# Side-chain swaps in a minibinder against glutathione-dependent peroxiredoxin

The target is glutathione-dependent peroxiredoxin.

Target sequence: MIKVGDKIPAISLKQMTAAGPTDVPLADYCAGRKVVIFALPGAFTPTCSETHVPSFIDKAKALRDKGVAAVACVSTSDFFVMNAWGKSLGTGDSVDMLADGNHEYTRAAGMTLDLSAVGLGERSQRYVMVLDDGVVTYLAVEEDAGSATVSTADAVLEQL

Starting binder sequence: SRLEREIRRRMRELEREVAKGDPDRERINRLWFRLFRLLLRLARAREEEVRRNGGSPYPGPGSREIRRMERLIREVQRLLMMVAYEYQF

Folding the sequences together gives this model.
Amino acid sequence: MIKVGDKIPAISLKQMTAAGPTDVPLADYCAGRKVVIFALPGAFTPTCSETHVPSFIDKAKALRDKGVAAVACVSTSDFFVMNAWGKSLGTGDSVDMLADGNHEYTRAAGMTLDLSAVGLGERSQRYVMVLDDGVVTYLAVEEDAGSATVSTADAVLEQL
Amino acid sequence: SRLEREIRRRMRELEREVAKGDPDRERINRLWFRLFRLLLRLARAREEEVRRNGGSPYPGPGSREIRRMERLIREVQRLLMMVAYEYQF
């Protein structure tokens, strides 16, 4: 499992843009700046939609004021799903909706959550991290992924 | 079995919490994941019983046990899915 002091895996995620889907190499995304990455079990689910993503939307200015250049939401949903979900939540420029549809990053980070027994397949755990130039400086992982407590934007702001 | 009894106990706890007028979502989350981990244990126990039954759920001396475990697995899955619809993730 990824930990404080580790470099983010050199893996690309997907993002839907106005010009269509594009690759987002995580090393480049994080290079030379402070970034917050949070991850969750999936698009269109209750806690993700009602609490977790909205906390980052609501605190977008506060995070920028603390030097955060970008905030990314990661899930194992594909880029079609992540794009539609971001629009439904009104993420705009406040949160980049990044798709790990092949699960490559989530597996490499050691952050999988296997929900196949209840028909949800392989998902991501719920966590948040702060990175400086791609190096993890803060990480909080939810013990039980159904709740967003230690992984919220307010929890991150206390660490900045 | 002990595992099956524990599972039914945890199912009742989760059902009772969800039925409250003002359910505690954090308690639901903890109960949900506790029951989920027990479900994984039951699935492994069923797989082991299939191995003991010659690699097949039928026919054999363990086929009744296997069917009982499969029924409970389905019951637990249904409860977890219904609760997840309203409260999880």

All structures and binding effects described here are computed estimates that still need testing by experiment.

## The hydrophobic face of helices 2 and 3

Step 1 tests W32F in helix 2 of the starting binder, the initial baseline, and the prediction is a large loss of binding. W32 rests against target V118, whereas the phenylalanine variant cannot be placed reliably on the target. The larger indole may supply surface that a single ring cannot replace, and W32 stays.

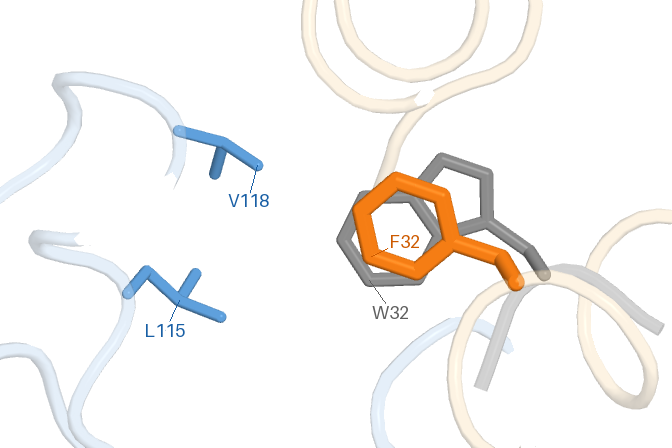
W32F beside target L115 and V118, with the old side chain in gray, the new one in orange and target residues in blue. The close-ups each come from a single predicted structure, whose polar contacts are dashed; the description keeps to bonds found in a majority of the models.

With F33Y in place in step 2, the binder is predicted to fall far short of the baseline. F33, in helix 2, lies against target loop residues D144 and A145, and the tyrosine variant has no well-defined binding mode. The swap adds only a hydroxyl, which suggests that the site lacks either room or a partner for that polar group.

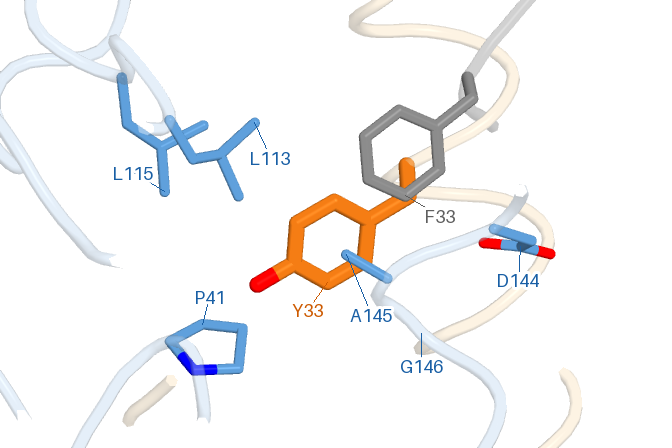
F33Y with target P41, L113, L115 and D144 to G146.

Following L80Y in step 3, the binder is expected to bind much less tightly. L80, in helix 3, meets target V118, as do binder W32, F36 and M81. Tyrosine leaves the modelled complex uncertain, perhaps because a long, rigid ring with a polar tip disrupts this hydrophobic cluster.

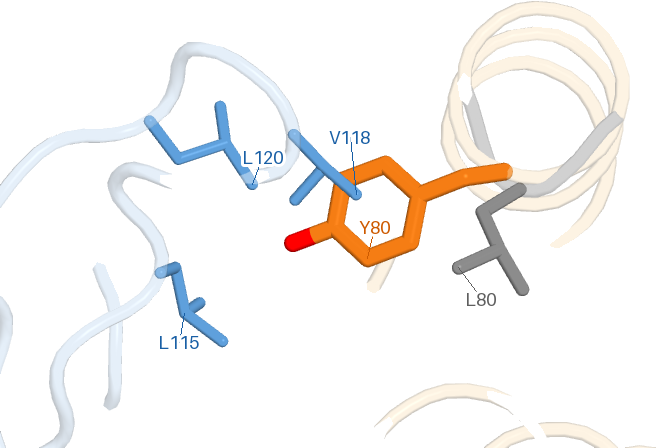
L80Y, with the variant laid onto the earlier design's pose, near target L115, V118 and L120.

For predicted binding, F36Y in step 4 is about neutral. F36, in helix 2, covers target L115, A117 and V118. Tyrosine keeps that packing and adds hydrogen bonds to the backbone of target D114, S116 and A117. Those bonds may only repay the cost of removing water from the polar groups. The baseline retains F36.

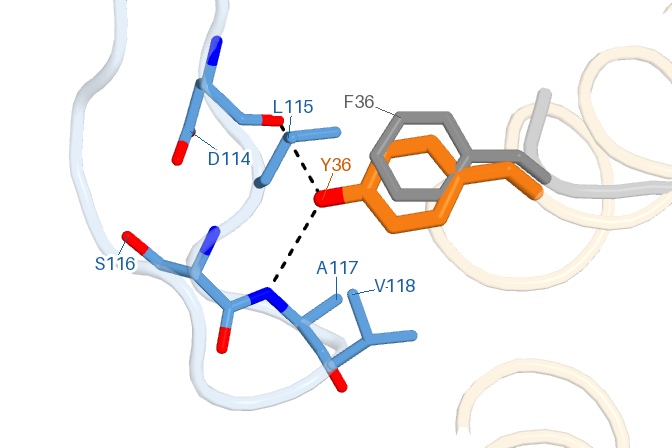
F36Y beside the target segment from D114 to V118.

In step 5, the A43M variant's modelled grip on the target is tighter than before. A43, further along helix 2, has no persistent contact, while the longer methionine reaches target A117. Binder N29 stops packing against target D144, but the added nonpolar contact plausibly outweighs that loss. A43M joins the baseline.

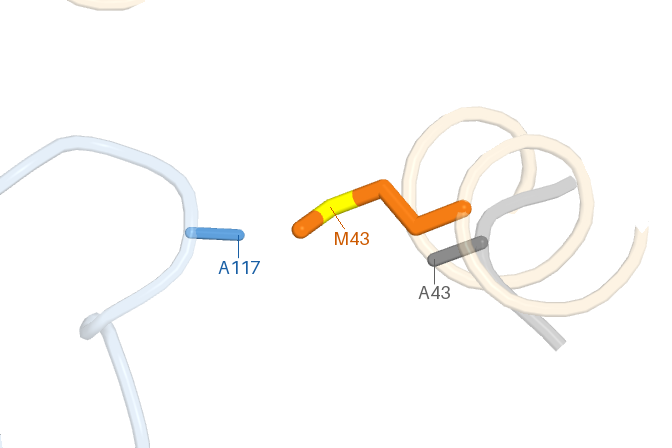
A43M next to target A117.

## Helix 2 and the target's loops

The computed reading of N29E, in step 6, is a probable large loss of affinity. In this baseline, N29 of helix 2 sits against target G146 and hydrogen-bonds to its backbone. No dependable complex emerges with glutamate. It is longer, cannot donate a side-chain hydrogen bond when charged and brings negative charge near target D144, any of which could contribute.

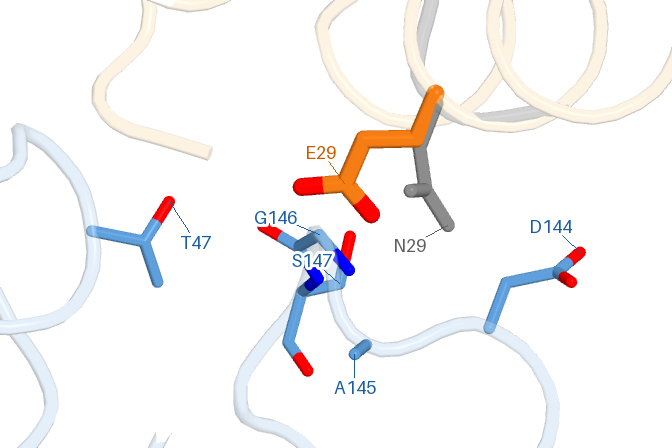
N29E, with the variant superposed on the earlier design's pose, near target T47 and D144 to S147.

Step 7 examines F33R, which is predicted to reduce binding sharply. The baseline ring contacts target D144 and A145, but the arginine variant finds no convincing placement. Although a positive charge might seem suited to an aspartate neighbour, the result suggests that nonpolar fit matters more here.

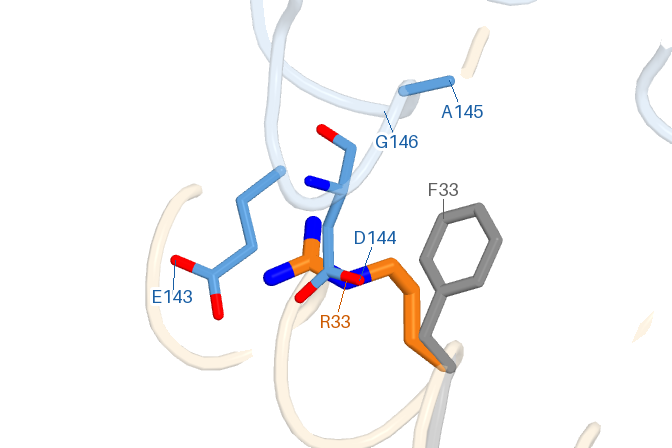
F33R, with the variant laid onto the earlier design's pose, beside target E143 to G146.

With F36Y in place in step 8, now alongside M43, the binder roughly matches the baseline in predicted binding. Tyrosine preserves the ring's contacts with target L115, A117 and V118 and hydrogen-bonds to the backbone of D114 and A117. Binder N29 also regains packing against target D144, and binder W32 reaches target L115. Again the extra contacts bring no clear advantage, and the swap is not kept.

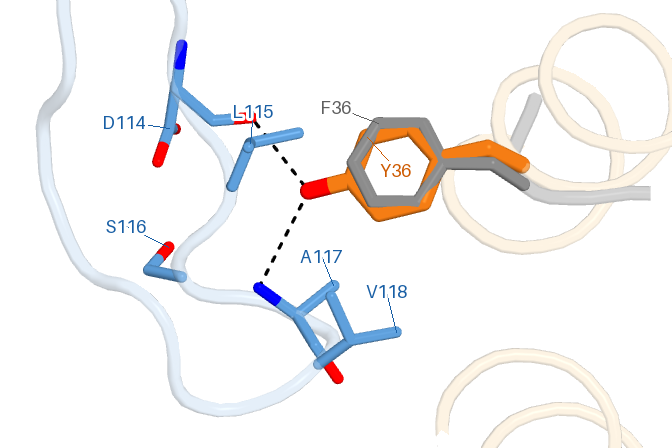
F36Y with target D114, L115, S116, A117 and V118.

Following R37H in step 9, the binder is expected to hold the target less tightly. R37, in helix 2, forms a salt bridge with target D144, whereas the shorter, mostly uncharged histidine makes no lasting contact. Losing the ion pair is the likely cause, and a new hydrogen bond from the backbone of binder Y87 to target T47 does not appear to compensate.

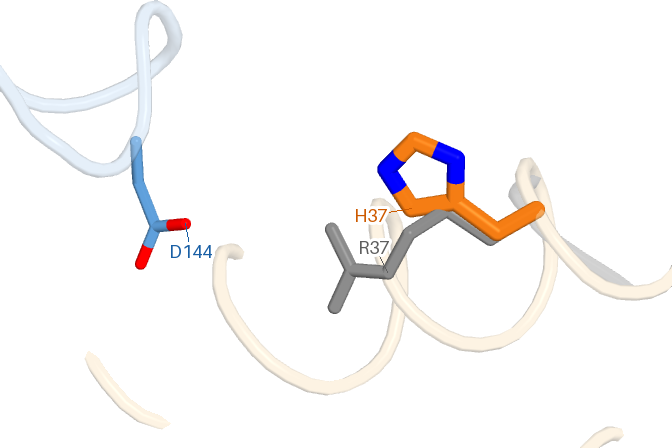
R37H next to target D144.

For predicted binding, F33K in step 10 is strongly detrimental. Replacing the ring that lies against target D144 and A145 with lysine leaves the binder's position unresolved. Tyrosine, arginine and lysine all add polarity and reach at this position, so their shared outcome points to a snug site suited to an unsubstituted ring.

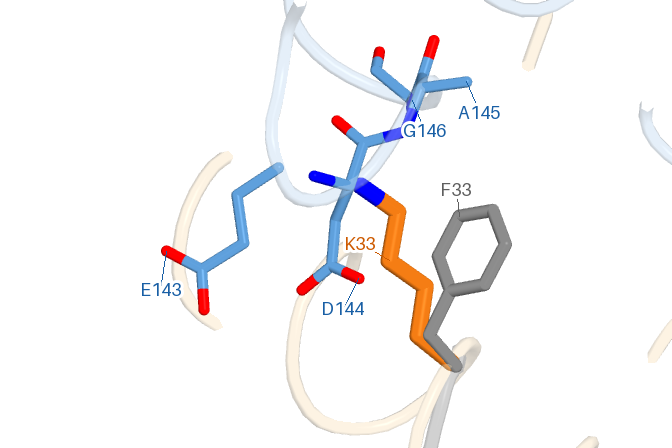
F33K, with the variant superposed on the earlier design's pose, beside target E143 to G146.

## The end of helix 3 and the middle of helix 2

In step 11, the Y85A variant's computed grip is tighter than the baseline's. Position 85, late in helix 3, only grazes target P46 with either side chain, so the contacts do not explain the gain. Alanine's high helix propensity or the removal of bulk might help. Y85A is carried forward, making the baseline A43M/Y85A.

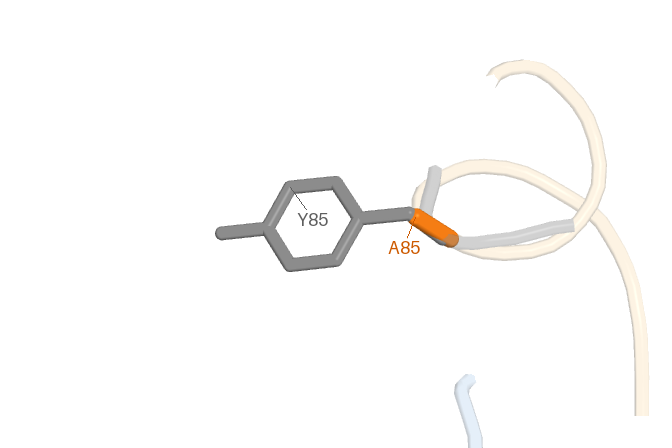
Y85A, with no target residue close enough to be drawn.

The prediction for F36I, in step 12, is a probable steep drop in affinity. Phenylalanine spans target L115, A117 and V118, while isoleucine retains only V118. Elsewhere, binder W32 gains target L115 and binder F33 gains target L113 and G146, but binder F89 loses its packing against target A145 and G146. Since tyrosine is tolerated, position 36 appears to need the reach and flat face of an aromatic ring.

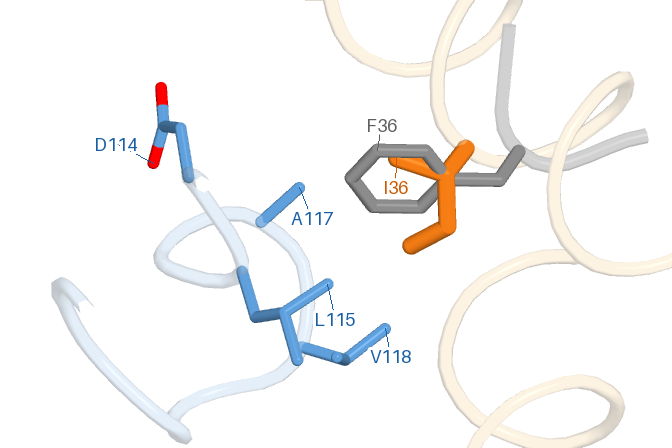
F36I with target D114, L115, A117 and V118.

Step 13 tests E86L, and the predicted effect on binding is negligible. Both glutamate and leucine merely brush target P46 from helix 3. A position so peripheral seems indifferent to trading a charge for a nonpolar group, and the baseline keeps E86.

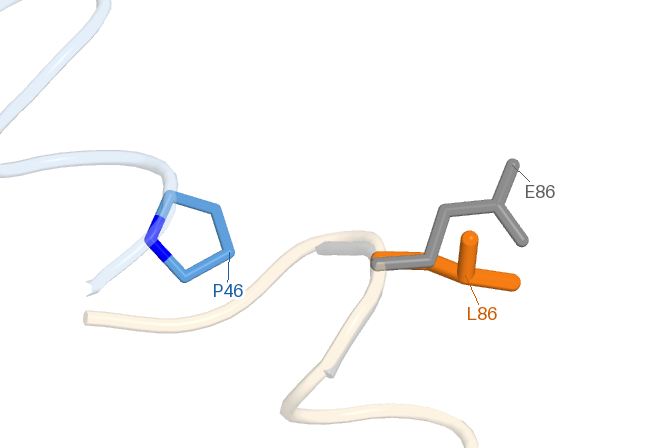
E86L near target P46.

## The C-terminal tail and the flanks of helix 2

With F89T in place in step 14, the binder is predicted to perform far below the baseline. F89, the terminal residue, nestles among target P41, T45, L115, L120, A145 and G146. Its backbone hydrogen-bonds to target T45 and R126 and to the backbone of T47 and C48. Threonine holds none of these contacts, and binder F33 also loses target D144. The ring probably anchors the tail so that its backbone bonds can form.

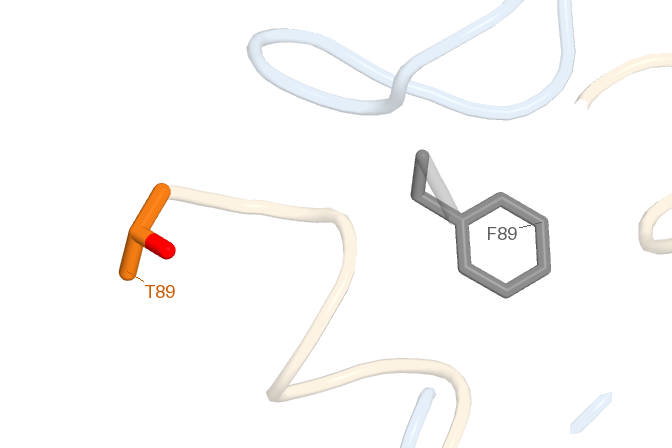
F89T, with the old binder laid onto the new pose and no target residue close enough to be drawn.

Following N29R in step 15, the binder is expected to bind far more weakly. N29 here lies against target G146 and hydrogen-bonds to S147 and the backbone of D144 and G146. The arginine variant yields no trustworthy bound arrangement. With longer residues of either charge disfavored, this loop seems to require a compact, neutral amide.

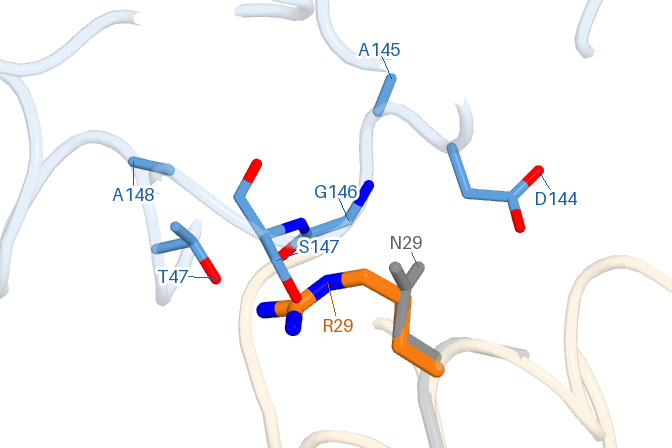
N29R, with the variant laid onto the earlier design's pose, near target T47 and D144 to A148.

For modelled binding, L39I in step 16 is detrimental. L39, in helix 2, makes only glancing contact with target A117 and V118, and isoleucine has no consistent contact. So small a difference hardly explains the loss, although branching close to the backbone may suit the helix less well. L39 stays.

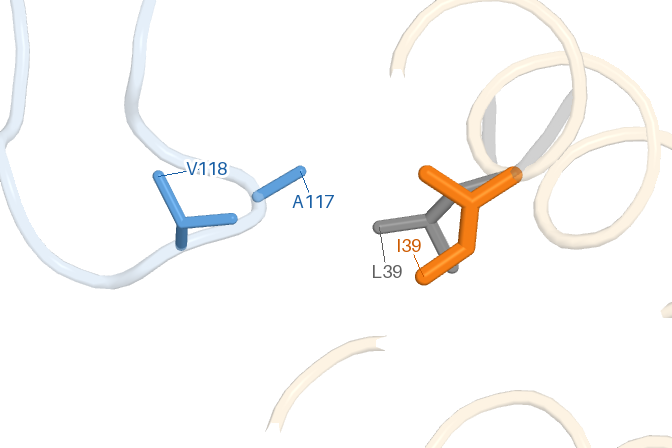
L39I beside target A117 and V118.

In step 17, the F89Q variant's predicted grip is much looser than before. Glutamine gives up the packing and backbone hydrogen bonds of F89 and only skims target P46. Binder F33 gains contact with target G146, while binder N29 loses its hydrogen bond to target S147. As with threonine, a polar side chain seems unable to hold the tail in this largely nonpolar pocket.

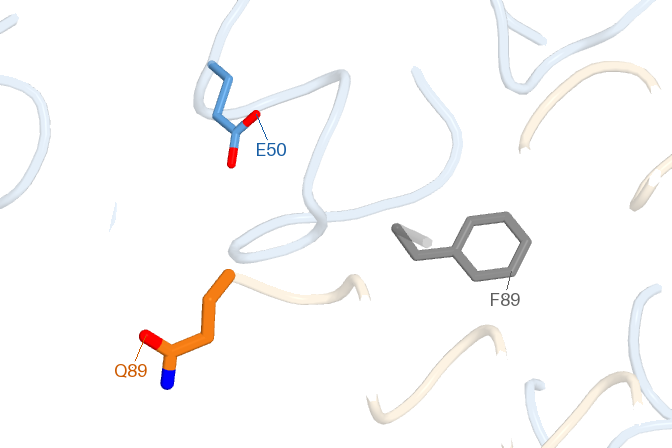
F89Q, with the old binder laid onto the new pose, shown with target E50.

The computed reading of Q88L, in step 18, is a probable gain in affinity. Q88, in the tail, has only marginal contact with target T45, P46, T47 and G146, whereas leucine settles against G146. Binder F89 gains a backbone-to-backbone hydrogen bond with target G146 and loses contact with target L120, and binder N29 again packs against target D144. Glycine leaves its backbone accessible, so leucine may cover it and help seat the tail. Q88L is kept.

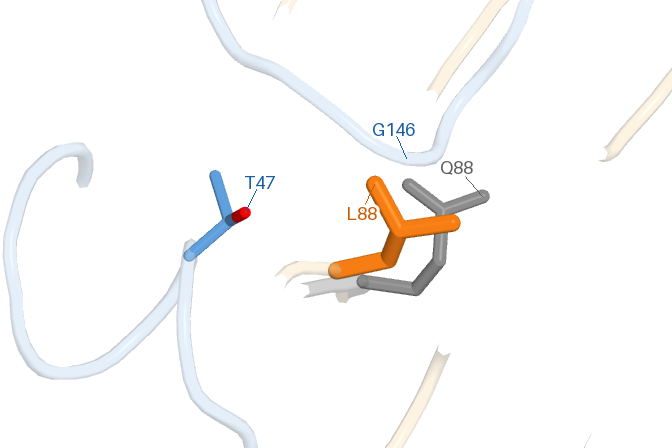
Q88L with target T47 and G146.

## The whole interface

The best design overall is A43M/Y85A/Q88L, which is predicted to bind far better than the starting binder. Its interface is modelled with confidence and also includes a salt bridge from binder R25 to target E50 and a hydrogen bond from the backbone of binder Y87 to target T47.

Final binder sequence: SRLEREIRRRMRELEREVAKGDPDRERINRLWFRLFRLLLRLMRAREEEVRRNGGSPYPGPGSREIRRMERLIREVQRLLMMVAAEYLF

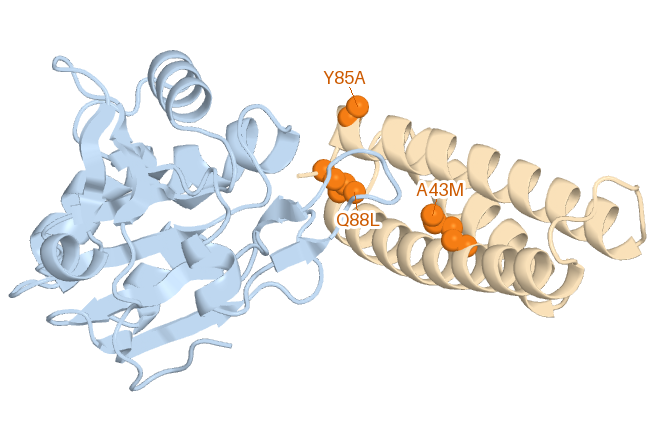
The whole final complex, with the target in pale blue, the binder in pale orange and the side chains changed by A43M/Y85A/Q88L as orange spheres.

The predictions favor a binder that engages three regions. In the pocket around target P41, T45 and L115, they favor a terminal F89 whose backbone can bond to target T45, C48 and R126, with the nonpolar L88 alongside. Around target L115, A117 and V118, they favor a hydrophobic cluster of binder W32, L80 and phenylalanine or tyrosine at 36, bordered by L39 and M43. Binder Q77 and M81 also contact this region but are untested. Along target D144 to S147, they favor the short amide of N29, the plain ring of F33 and the positive charge of R37. At the periphery, alanine is preferred to tyrosine at binder position 85, while 86 accepts glutamate or leucine.

The predictions argue against small or polar replacements for binder F89, added polarity at 33, long charged residues at 29 and loss of the salt bridge at 37. They also disfavor a smaller ring at 32, tyrosine at 80 and isoleucine at 36 or 39. The computed gains come from leaving the central contacts intact and changing positions that initially have little or no contact with the target.